Mutating a minibinder against a YrhA family protein

The starting design is a helical minibinder of 88 residues that rests mainly through its third and fourth helices on a YrhA family protein from Bacteroidota. All structures and binding effects here are model predictions, and experiments might show otherwise.

Target sequence: METIKSLIEKIKDQNLKYGDEIQLPAVSFDLEKLKSLFIQLFKFEIPTTFVKILEITNGIDNNGTVLYATMRALINGYEDRYIDGIFEANEEWHTNAYFAEYIFYADSEQYLFVQNIQSKLFSFHPRDNFETNLFSTTNEELFFQIILECALGEDIENKYA

Starting binder: NLREALARFSNAEFDRFLDELEEEVARRFERRFRRRLRSPDSSPADRAQLEERFDWTSFRIRMYFRHARRNRRHFVSVAERLLAILAR

Computed backbone of the complex, before any changes:
């Protein structure tokens, strides 16, 4: 978690340079609903690392990388920008049956960040060529670290693939 | 210039702009798909593959427009991706 907290601080610093703020922490009530619905839908416990990130900032939208929130939320300080809730986002991805076996935690113009429901393996893929698996891991902290690195503008394909 | 136009749009104007653009992109892509289906050298396997690719690309276009609707800051990058799709 220390690396993840450091990356979130860097995202916060990037936002401050442009007069923007990161999202407020998710409230306990919404986090409890998130955990409960996740188990109901997917039959296993939500990754603890995802919850801990949301306890710091309820979703992220940075450099075109979107990490989903507990539910659809307006971006702090704005009226016309929002971050998808994780279930809202997955409902849309799952309209294509090809994606029904995956849980999406984040997406960008370049990459999709998913977990296979059956194997529980985390991976990221090119947005436009999902057949290609660029990197896979069982380590949830590493997976969310990679999402945050992507949100900071790092070349995660070069670093991990 | 595009950035200046986007900056002046109300939320409703931006949503309408995206709706109109999505319709135009969809029409252009469907026309290209239908032209390829009429090729006299197409086998049944080629046609099935084209239909699958059409469905996949249509889904990608919809999800790119959804990404632009999240935040108007995404639109320039989305537009670049859409132009790449249409250039093929």
């Amino acid at each position: 978690m220390e690396t993840i907290k450091s990356l979130i601080e860097k995202i916060k610093d990037q936002n401050l340079k442009y007069g923007d703020e990161i999202q407020l922490p998710a409230v306990s009530f919404d986090l409890e609903k998130l955990k409960s619905l996740f188990i109901q839908l997917f039959k296993f416990e939500i990754p603890t690392t995802f919850v801990k990130i949301l306890e710091i900032t309820n979703g992220i939208d940075n450099n075109g990388t979107v990490l989903y929130a507990t539910m659809r939320a307006l971006i702090n300080g704005y009226e016309d920008r929002y971050i998808d809730g994780i279930f809202e986002a997955n409902e849309e991805w799952h309209t294509n049956a090809y994606f029904a076996e995956y849980i999406f935690y984040a997406d960008s113009e370049q990459y999709l960040f998913v977990q296979n429901i059956q194997s529980k393996l985390f991976s990221f893929h090119p947005r436009d060529n999902f057949e290609t698996n660029l990197f896979s891991t069982t380590n949830e902290e590493l997976f969310f670290q990679i999402i945050l690195e992507c949100a900071l503008g790092e070349d995660i394909e070069n670093k991990y693939a | 210039n595009l950035r200046e136009a986007l900056a002046r749009f109300s939320n409703a104007e931006f949503d309408r702009f995206l709706d109109e653009l999505e319709e135009e992109v969809a029409r252009r892509f469907e026309r290209r798909f239908r032209r390829r289906l009429r090729s006299p050298d197409s086998s049944p396997a080629d046609r099935a593959q084209l239909e699958e690719r059409f469905d996949w690309t249509s889904f990608r276009i919809r999800m790119y427009f959804r990404h632009a609707r999240r935040n108007r800051r995404h639109f320039v990058s989305v537009a670049e991706r859409l132009l790449a799709i249409l250039a093929r």

One end of binder helix 3 lays W56, F59 and M63 on the aromatic patch around target W93 and F99. Further along, binder R66 and R70 pair with acidic side chains, including target D84, while Y64 sits among target E109, R127 and D128. Helix 4 adds mostly polar contacts. Each trial mutates the working design, meaning the best binder so far.

Trial 1 makes R60→A + M63→P + Y64→F in helix 3. R60 pairs with target D128, M63 lies against target E92 and W93, and Y64 hydrogen-bonds to target D128 and the E109 backbone. The variant ranks far worse and cannot be placed reliably. Proline may disrupt the helix, and phenylalanine lacks tyrosine's hydroxyl, but the effects cannot be separated.

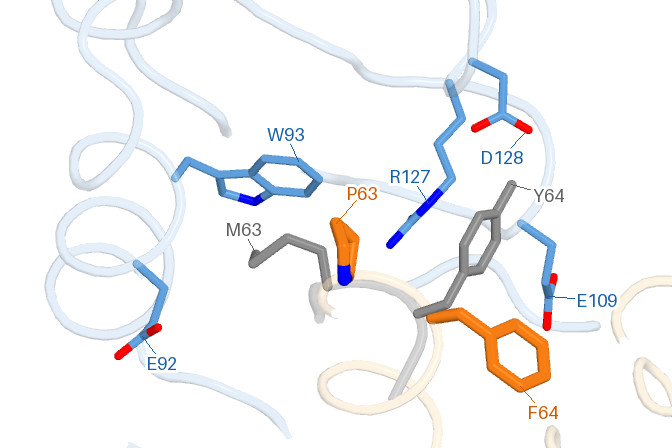
M63→P and Y64→F laid onto the earlier pose near target W93, E109 and D128, with old side chains gray, new ones orange and target residues blue. The close-ups each come from a single predicted structure, whose polar contacts are dashed; the text counts only contacts that most of the models share.

Trial 2 tries H67→K in helix 3, where the histidine hydrogen-bonds to target E109. Predicted binding is stronger, and K67 joins the working design. The lysine forms a salt bridge with target D107, hydrogen-bonds to the target G64 backbone and touches target S108. A long, positive side chain probably suits this acidic site, despite target R127 nearby.

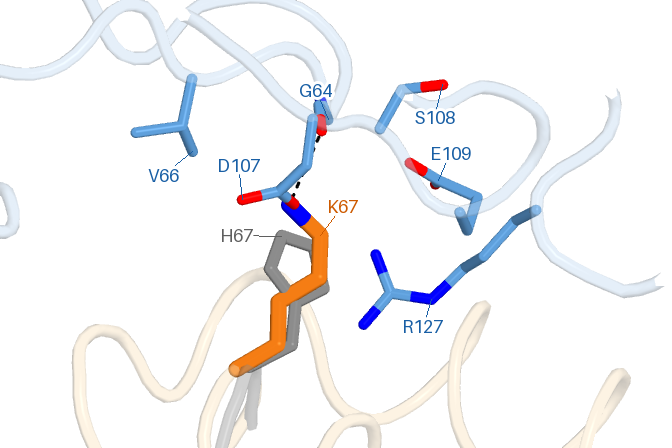
H67→K among target G64, D107, S108 and E109.

Trial 3, Y64→R, replaces the ring that rests on target R127 and D128. The result is a much poorer predicted binder. Arginine makes salt bridges with target E109 and D128 but brings its charge close to target R127. Those bridges apparently cannot offset the repulsion and the loss of tyrosine's packing and hydrogen bonds.

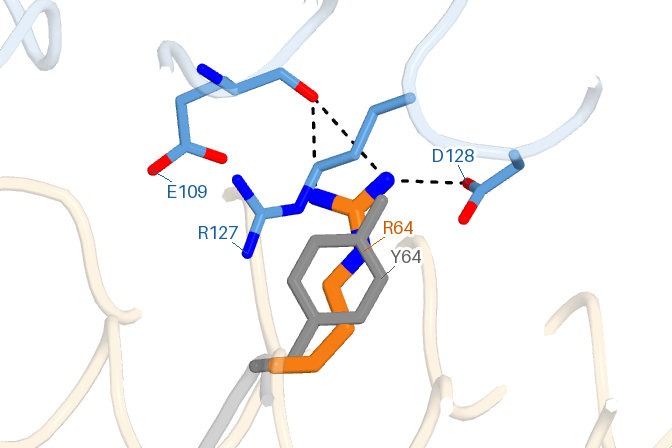
Y64→R beside target E109, R127 and D128.

Trial 4 combines W56→Y + R70→E + R72→D. W56 touches target F99, R70 pairs with target D84 and E88, and binder R72, in helix 4, lies against target R81. The combination is computed to be highly unfavorable, and no dependable pose emerges. Repulsion between E70 and the target's acids is plausible, though not tested alone.

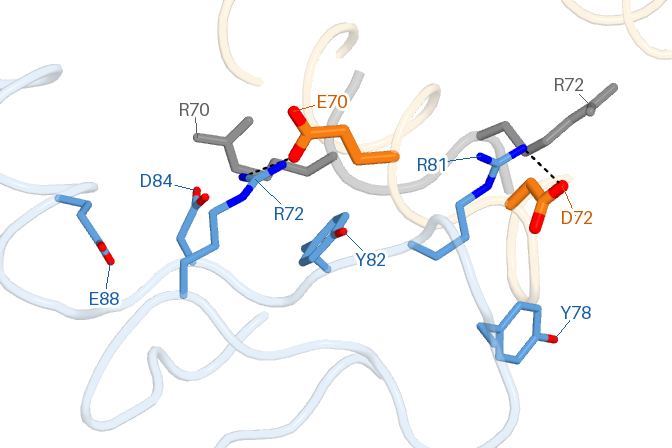
R70→E and R72→D near target R81, Y82, D84 and E88.

Trial 5 introduces Y64→I + N71→S + H74→F. Y64 contacts target E109, R127 and D128, while N71 in the loop and H74 in helix 4 hydrogen-bond to target D61. The modelled interaction gets much weaker. I64 has no stable partner, and S71 and F74 meet target E109 instead of D61. This suggests that the binder shifts when these anchors go together.

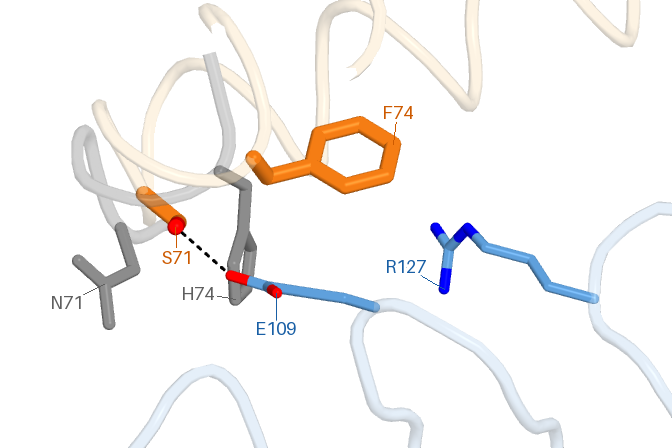
N71→S and H74→F near target E109 and R127, with the old binder laid onto the new pose.

Trial 6 makes I85→M at a helix 4 position with no lasting target contact. It ranks about the same, so I85 stays. Methionine only grazes target D128, probably too lightly to matter.

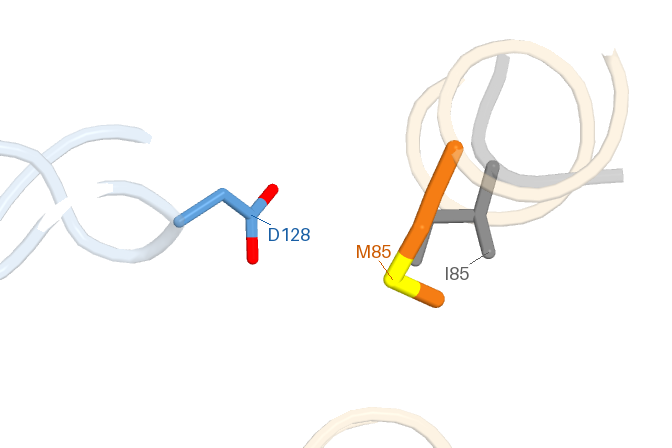
I85→M near target D128.

Trial 7 tests E52→H in helix 3, where the glutamate has no regular partner on the target. Predicted binding is essentially unchanged, and E52 is retained. Histidine finds no partner either.

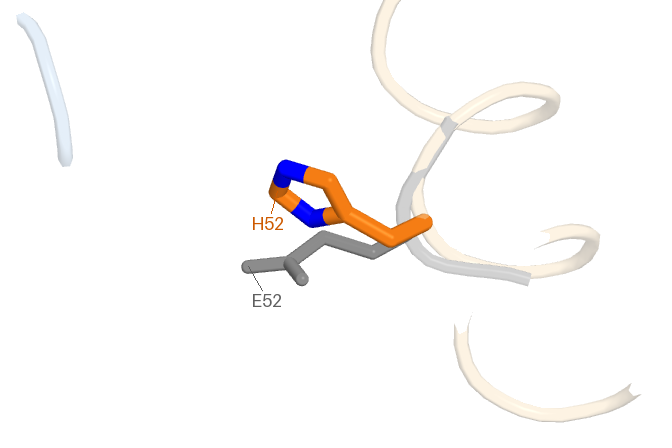
E52→H, with no target residue close enough to draw.

Trial 8 brings together M63→I + K67→V + R81→E. M63 rests on target E92 and W93, K67 pairs with target D107, and binder R81, in helix 4, pairs with target D128. This variant ranks far worse, and its placement is uncertain. Valine cannot form a salt bridge, glutamate may repel target D128, and beta-branched residues tend to suit helices poorly. Any of these could contribute.

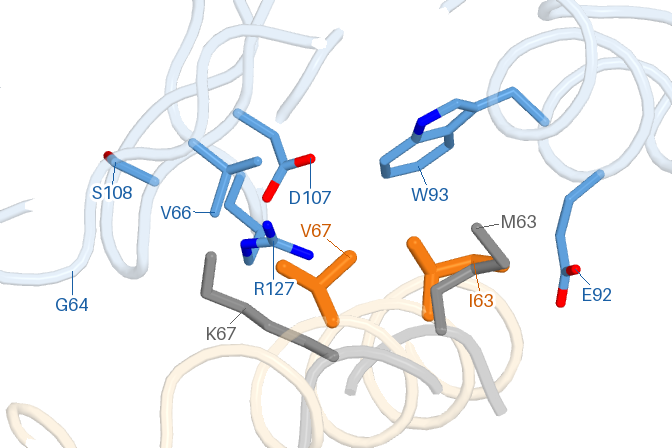
K67→V and M63→I near target E92, W93 and D107.

Trial 9 makes D15→F + R66→K + K67→R. D15, in helix 2, sits near the like charge of target D80. R66 pairs with target D84, E88 and E92, and K67 with target D107. The set is computed to be roughly neutral and is not kept. F15 touches target D80, K66 retains a salt bridge only to target D84, and R67 bridges target D107 and E109. Conserving the positive charges probably preserves the fit, although gains and losses may cancel.

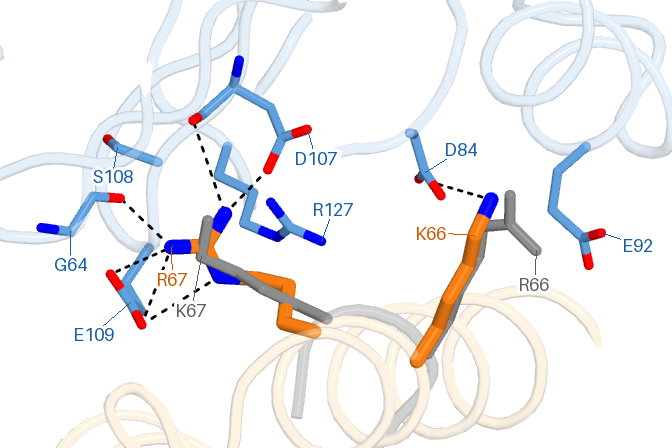
K67→R and R66→K among target D84, E92, D107 and E109.

Trial 10, R81→H, changes the binder arginine that contacts target E109 and Q110 and pairs with target D128. The modelled interaction stays about as strong, and R81 remains. Histidine loses the salt bridge but still hydrogen-bonds to the target E109 backbone, so that bridge seems dispensable.

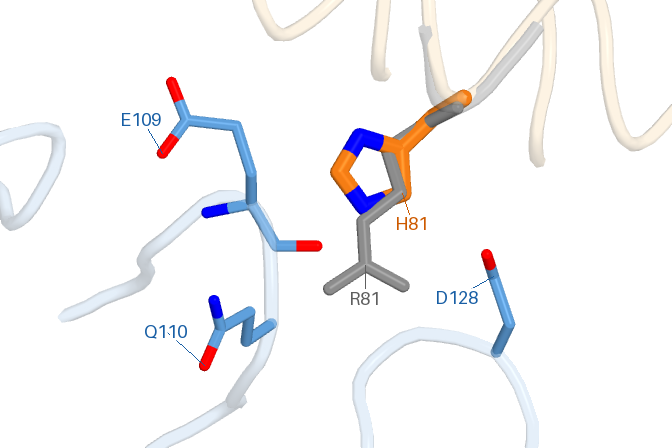
R81→H beside target E109, Q110 and D128.

Trial 11 applies R60→D to the helix 3 arginine paired with target D128. Predicted binding is weaker. Aspartate makes no lasting contact, and binder Y64 also loses its hold on target D128. A short acidic side chain facing another acid probably unsettles this region.

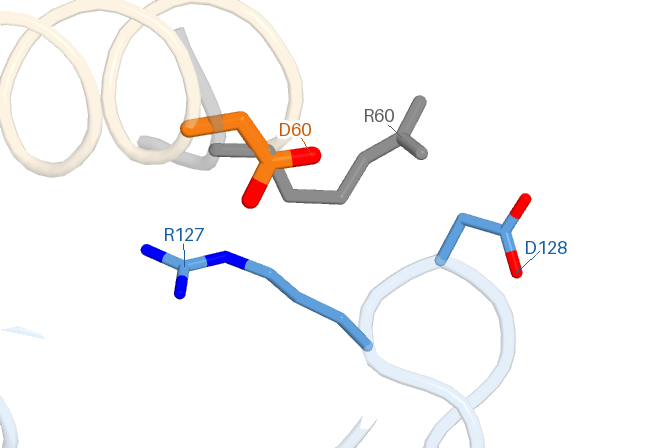
R60→D near target R127 and D128.

Trial 12 makes D15→E, lengthening the acid near target D80. It ranks about level with the working design and is set aside. Glutamate has no persistent target contact, so relieving this close approach of charges seems to offer little.

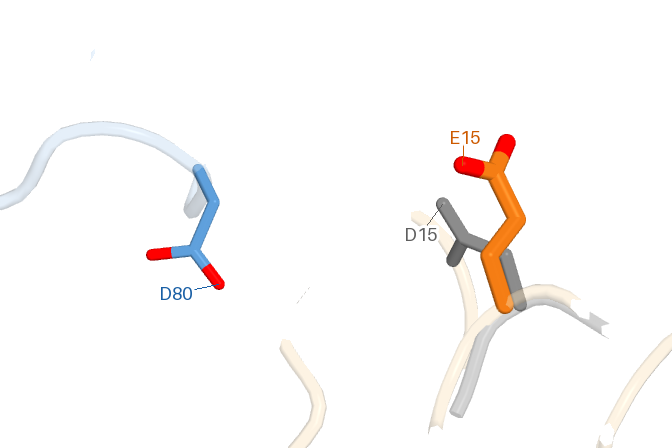
D15→E with target D80.

Trial 13 tries D15→N + F59→L + K67→Y. D15 is near target D80, F59 nestles against target W93, N96 and F99, and K67 pairs with target D107. This is a far poorer predicted binder, with no trustworthy pose. Losing the ring at 59 or the charge at 67 could explain it, but neither change is isolated.

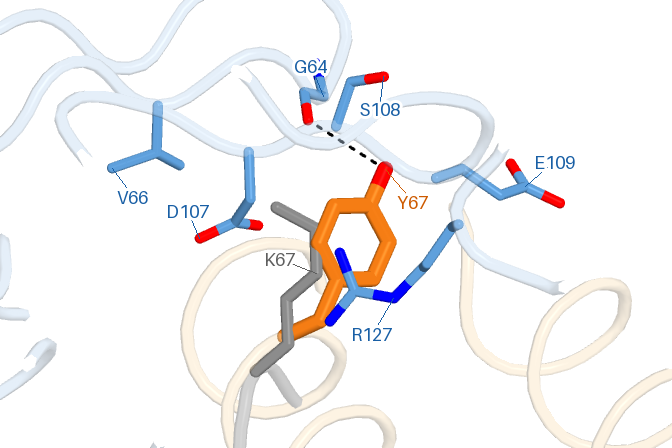
K67→Y near target G64, D107 and R127.

Trial 14 tries A7→E + W56→V + R60→M. A7, in helix 1, has no stable target contact, W56 touches target F99, and R60 pairs with target D128. The modelled interaction gets stronger, and all three mutations enter the working design. E7 forms a salt bridge with target R81, V56 meets target Y98 and F99, and M60 lies against target W93, F99 and R127. Binder D55 also gains a hydrogen bond to target N96, and binder R72 a salt bridge to target D80. Fuller coverage of the aromatic patch and the new charge pairs may both help, though no single mutation can take the credit.

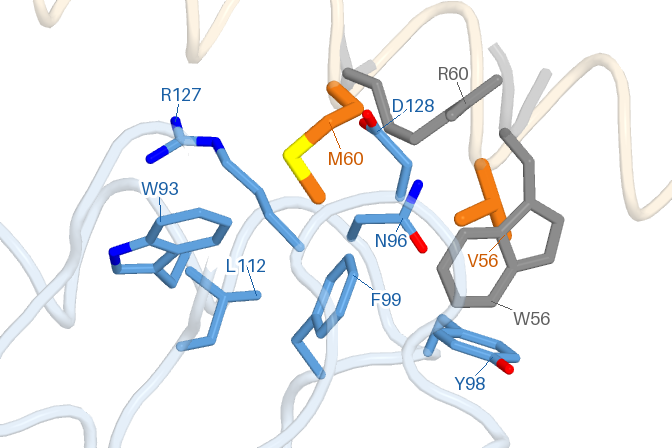
R60→M and W56→V beside target W93, Y98, F99 and R127.

Trial 15 makes N11→K + M60→Q + F75→Y. N11, in helix 2, touches target D80, M60 covers target W93 and F99, and F75, in helix 4, has no regular target partner. Predicted binding hardly changes, and the working design stands. K11 still touches target D80, and Y75 stays unengaged. Q60 rests on target W93 and hydrogen-bonds to target R127, suggesting that a long, uncharged side chain can serve here even when polar.

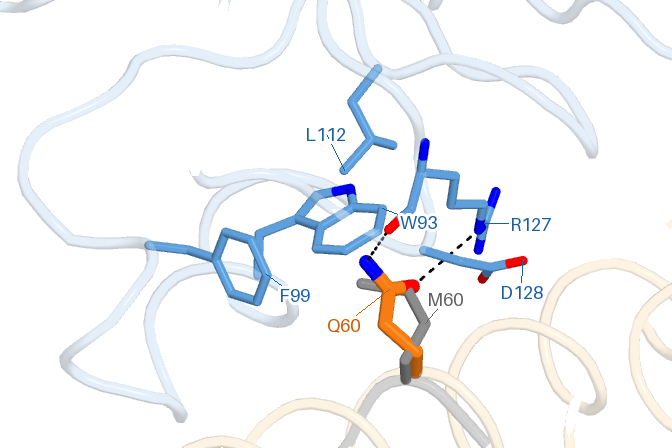
M60→Q near target W93, F99 and R127.

Trial 16 applies D15→E to the current working design, in which D15 has no lasting target contact. It is computed to be strongly unfavorable. E15 makes no contact either, but binder E7 loses its bridge to target R81, Y64 its bond to the target E109 backbone, and R66 its bridge to target E88. Binder R53 gains a bridge to target E131. Local contacts do not explain why a previously neutral mutation now costs so much.

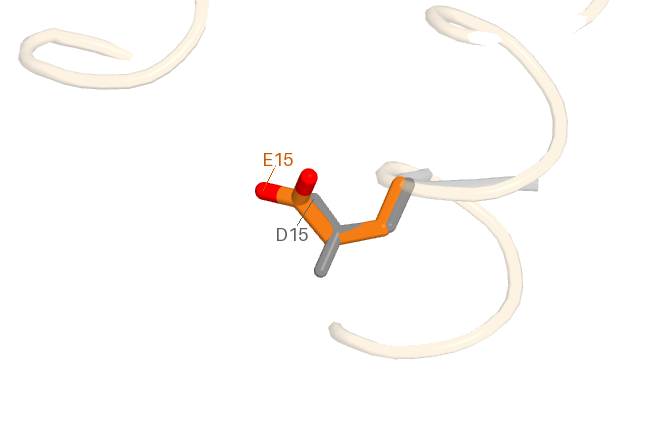
D15→E, with the old binder laid onto the new pose and no target residue close enough to draw.

Trial 17 revisits E52→H, with the glutamate now just brushing target Y98. The variant ranks about the same and is not adopted. Histidine settles against target Y98, apparently adding little at this edge of the interface.

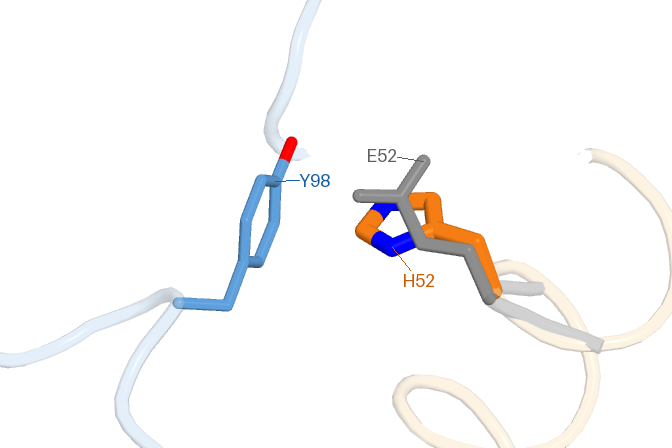
E52→H beside target Y98.

The best design overall comes from trial 14 and carries A7→E + W56→V + R60→M + H67→K. It ranks far better than the start, and its interface is confidently predicted.

Final binder: NLREALERFSNAEFDRFLDELEEEVARRFERRFRRRLRSPDSSPADRAQLEERFDVTSFMIRMYFRKARRNRRHFVSVAERLLAILAR

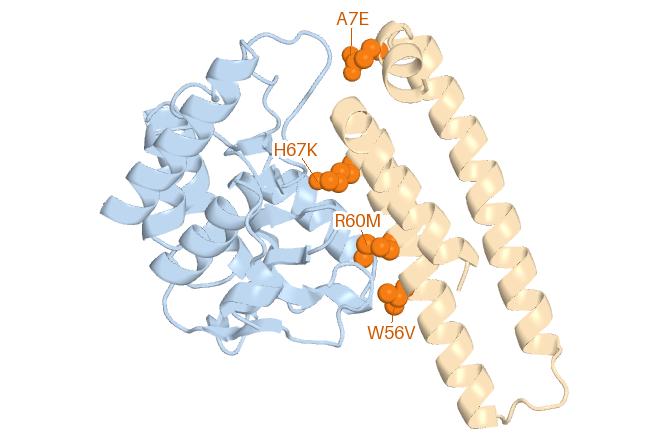
The final complex, with the target pale blue, the binder pale orange and side chains that differ from the start as orange spheres.

Against this target, the predictions favor an intact helix 3 that matches two kinds of surface. Over target W93, Y98 and F99, they favor the nonpolar group V56, F59, M60 and M63, with glutamine apparently tolerated at 60. Facing target D84, E88 and D107, they favor long, positive side chains at binder positions 66, 67 and 70, and K67 is the only gain traced to a single mutation. Between these surfaces, tyrosine is preferred at 64, where it offers both a ring and hydrogen bonding. With less direct support, the predictions also favor hydrogen-bonding residues at 71 and 74 for target D61, and an acid at 7 for target R81.

They disfavor aspartate at 60 and arginine at 64. Combinations that put proline in helix 3, remove the charge at 67 or reverse it at 70 also rank far worse. Positions 52 and 85 offer little in the substitutions tried, while position 15 shows that a mutation predicted to be harmless in one design needs checking again in the next.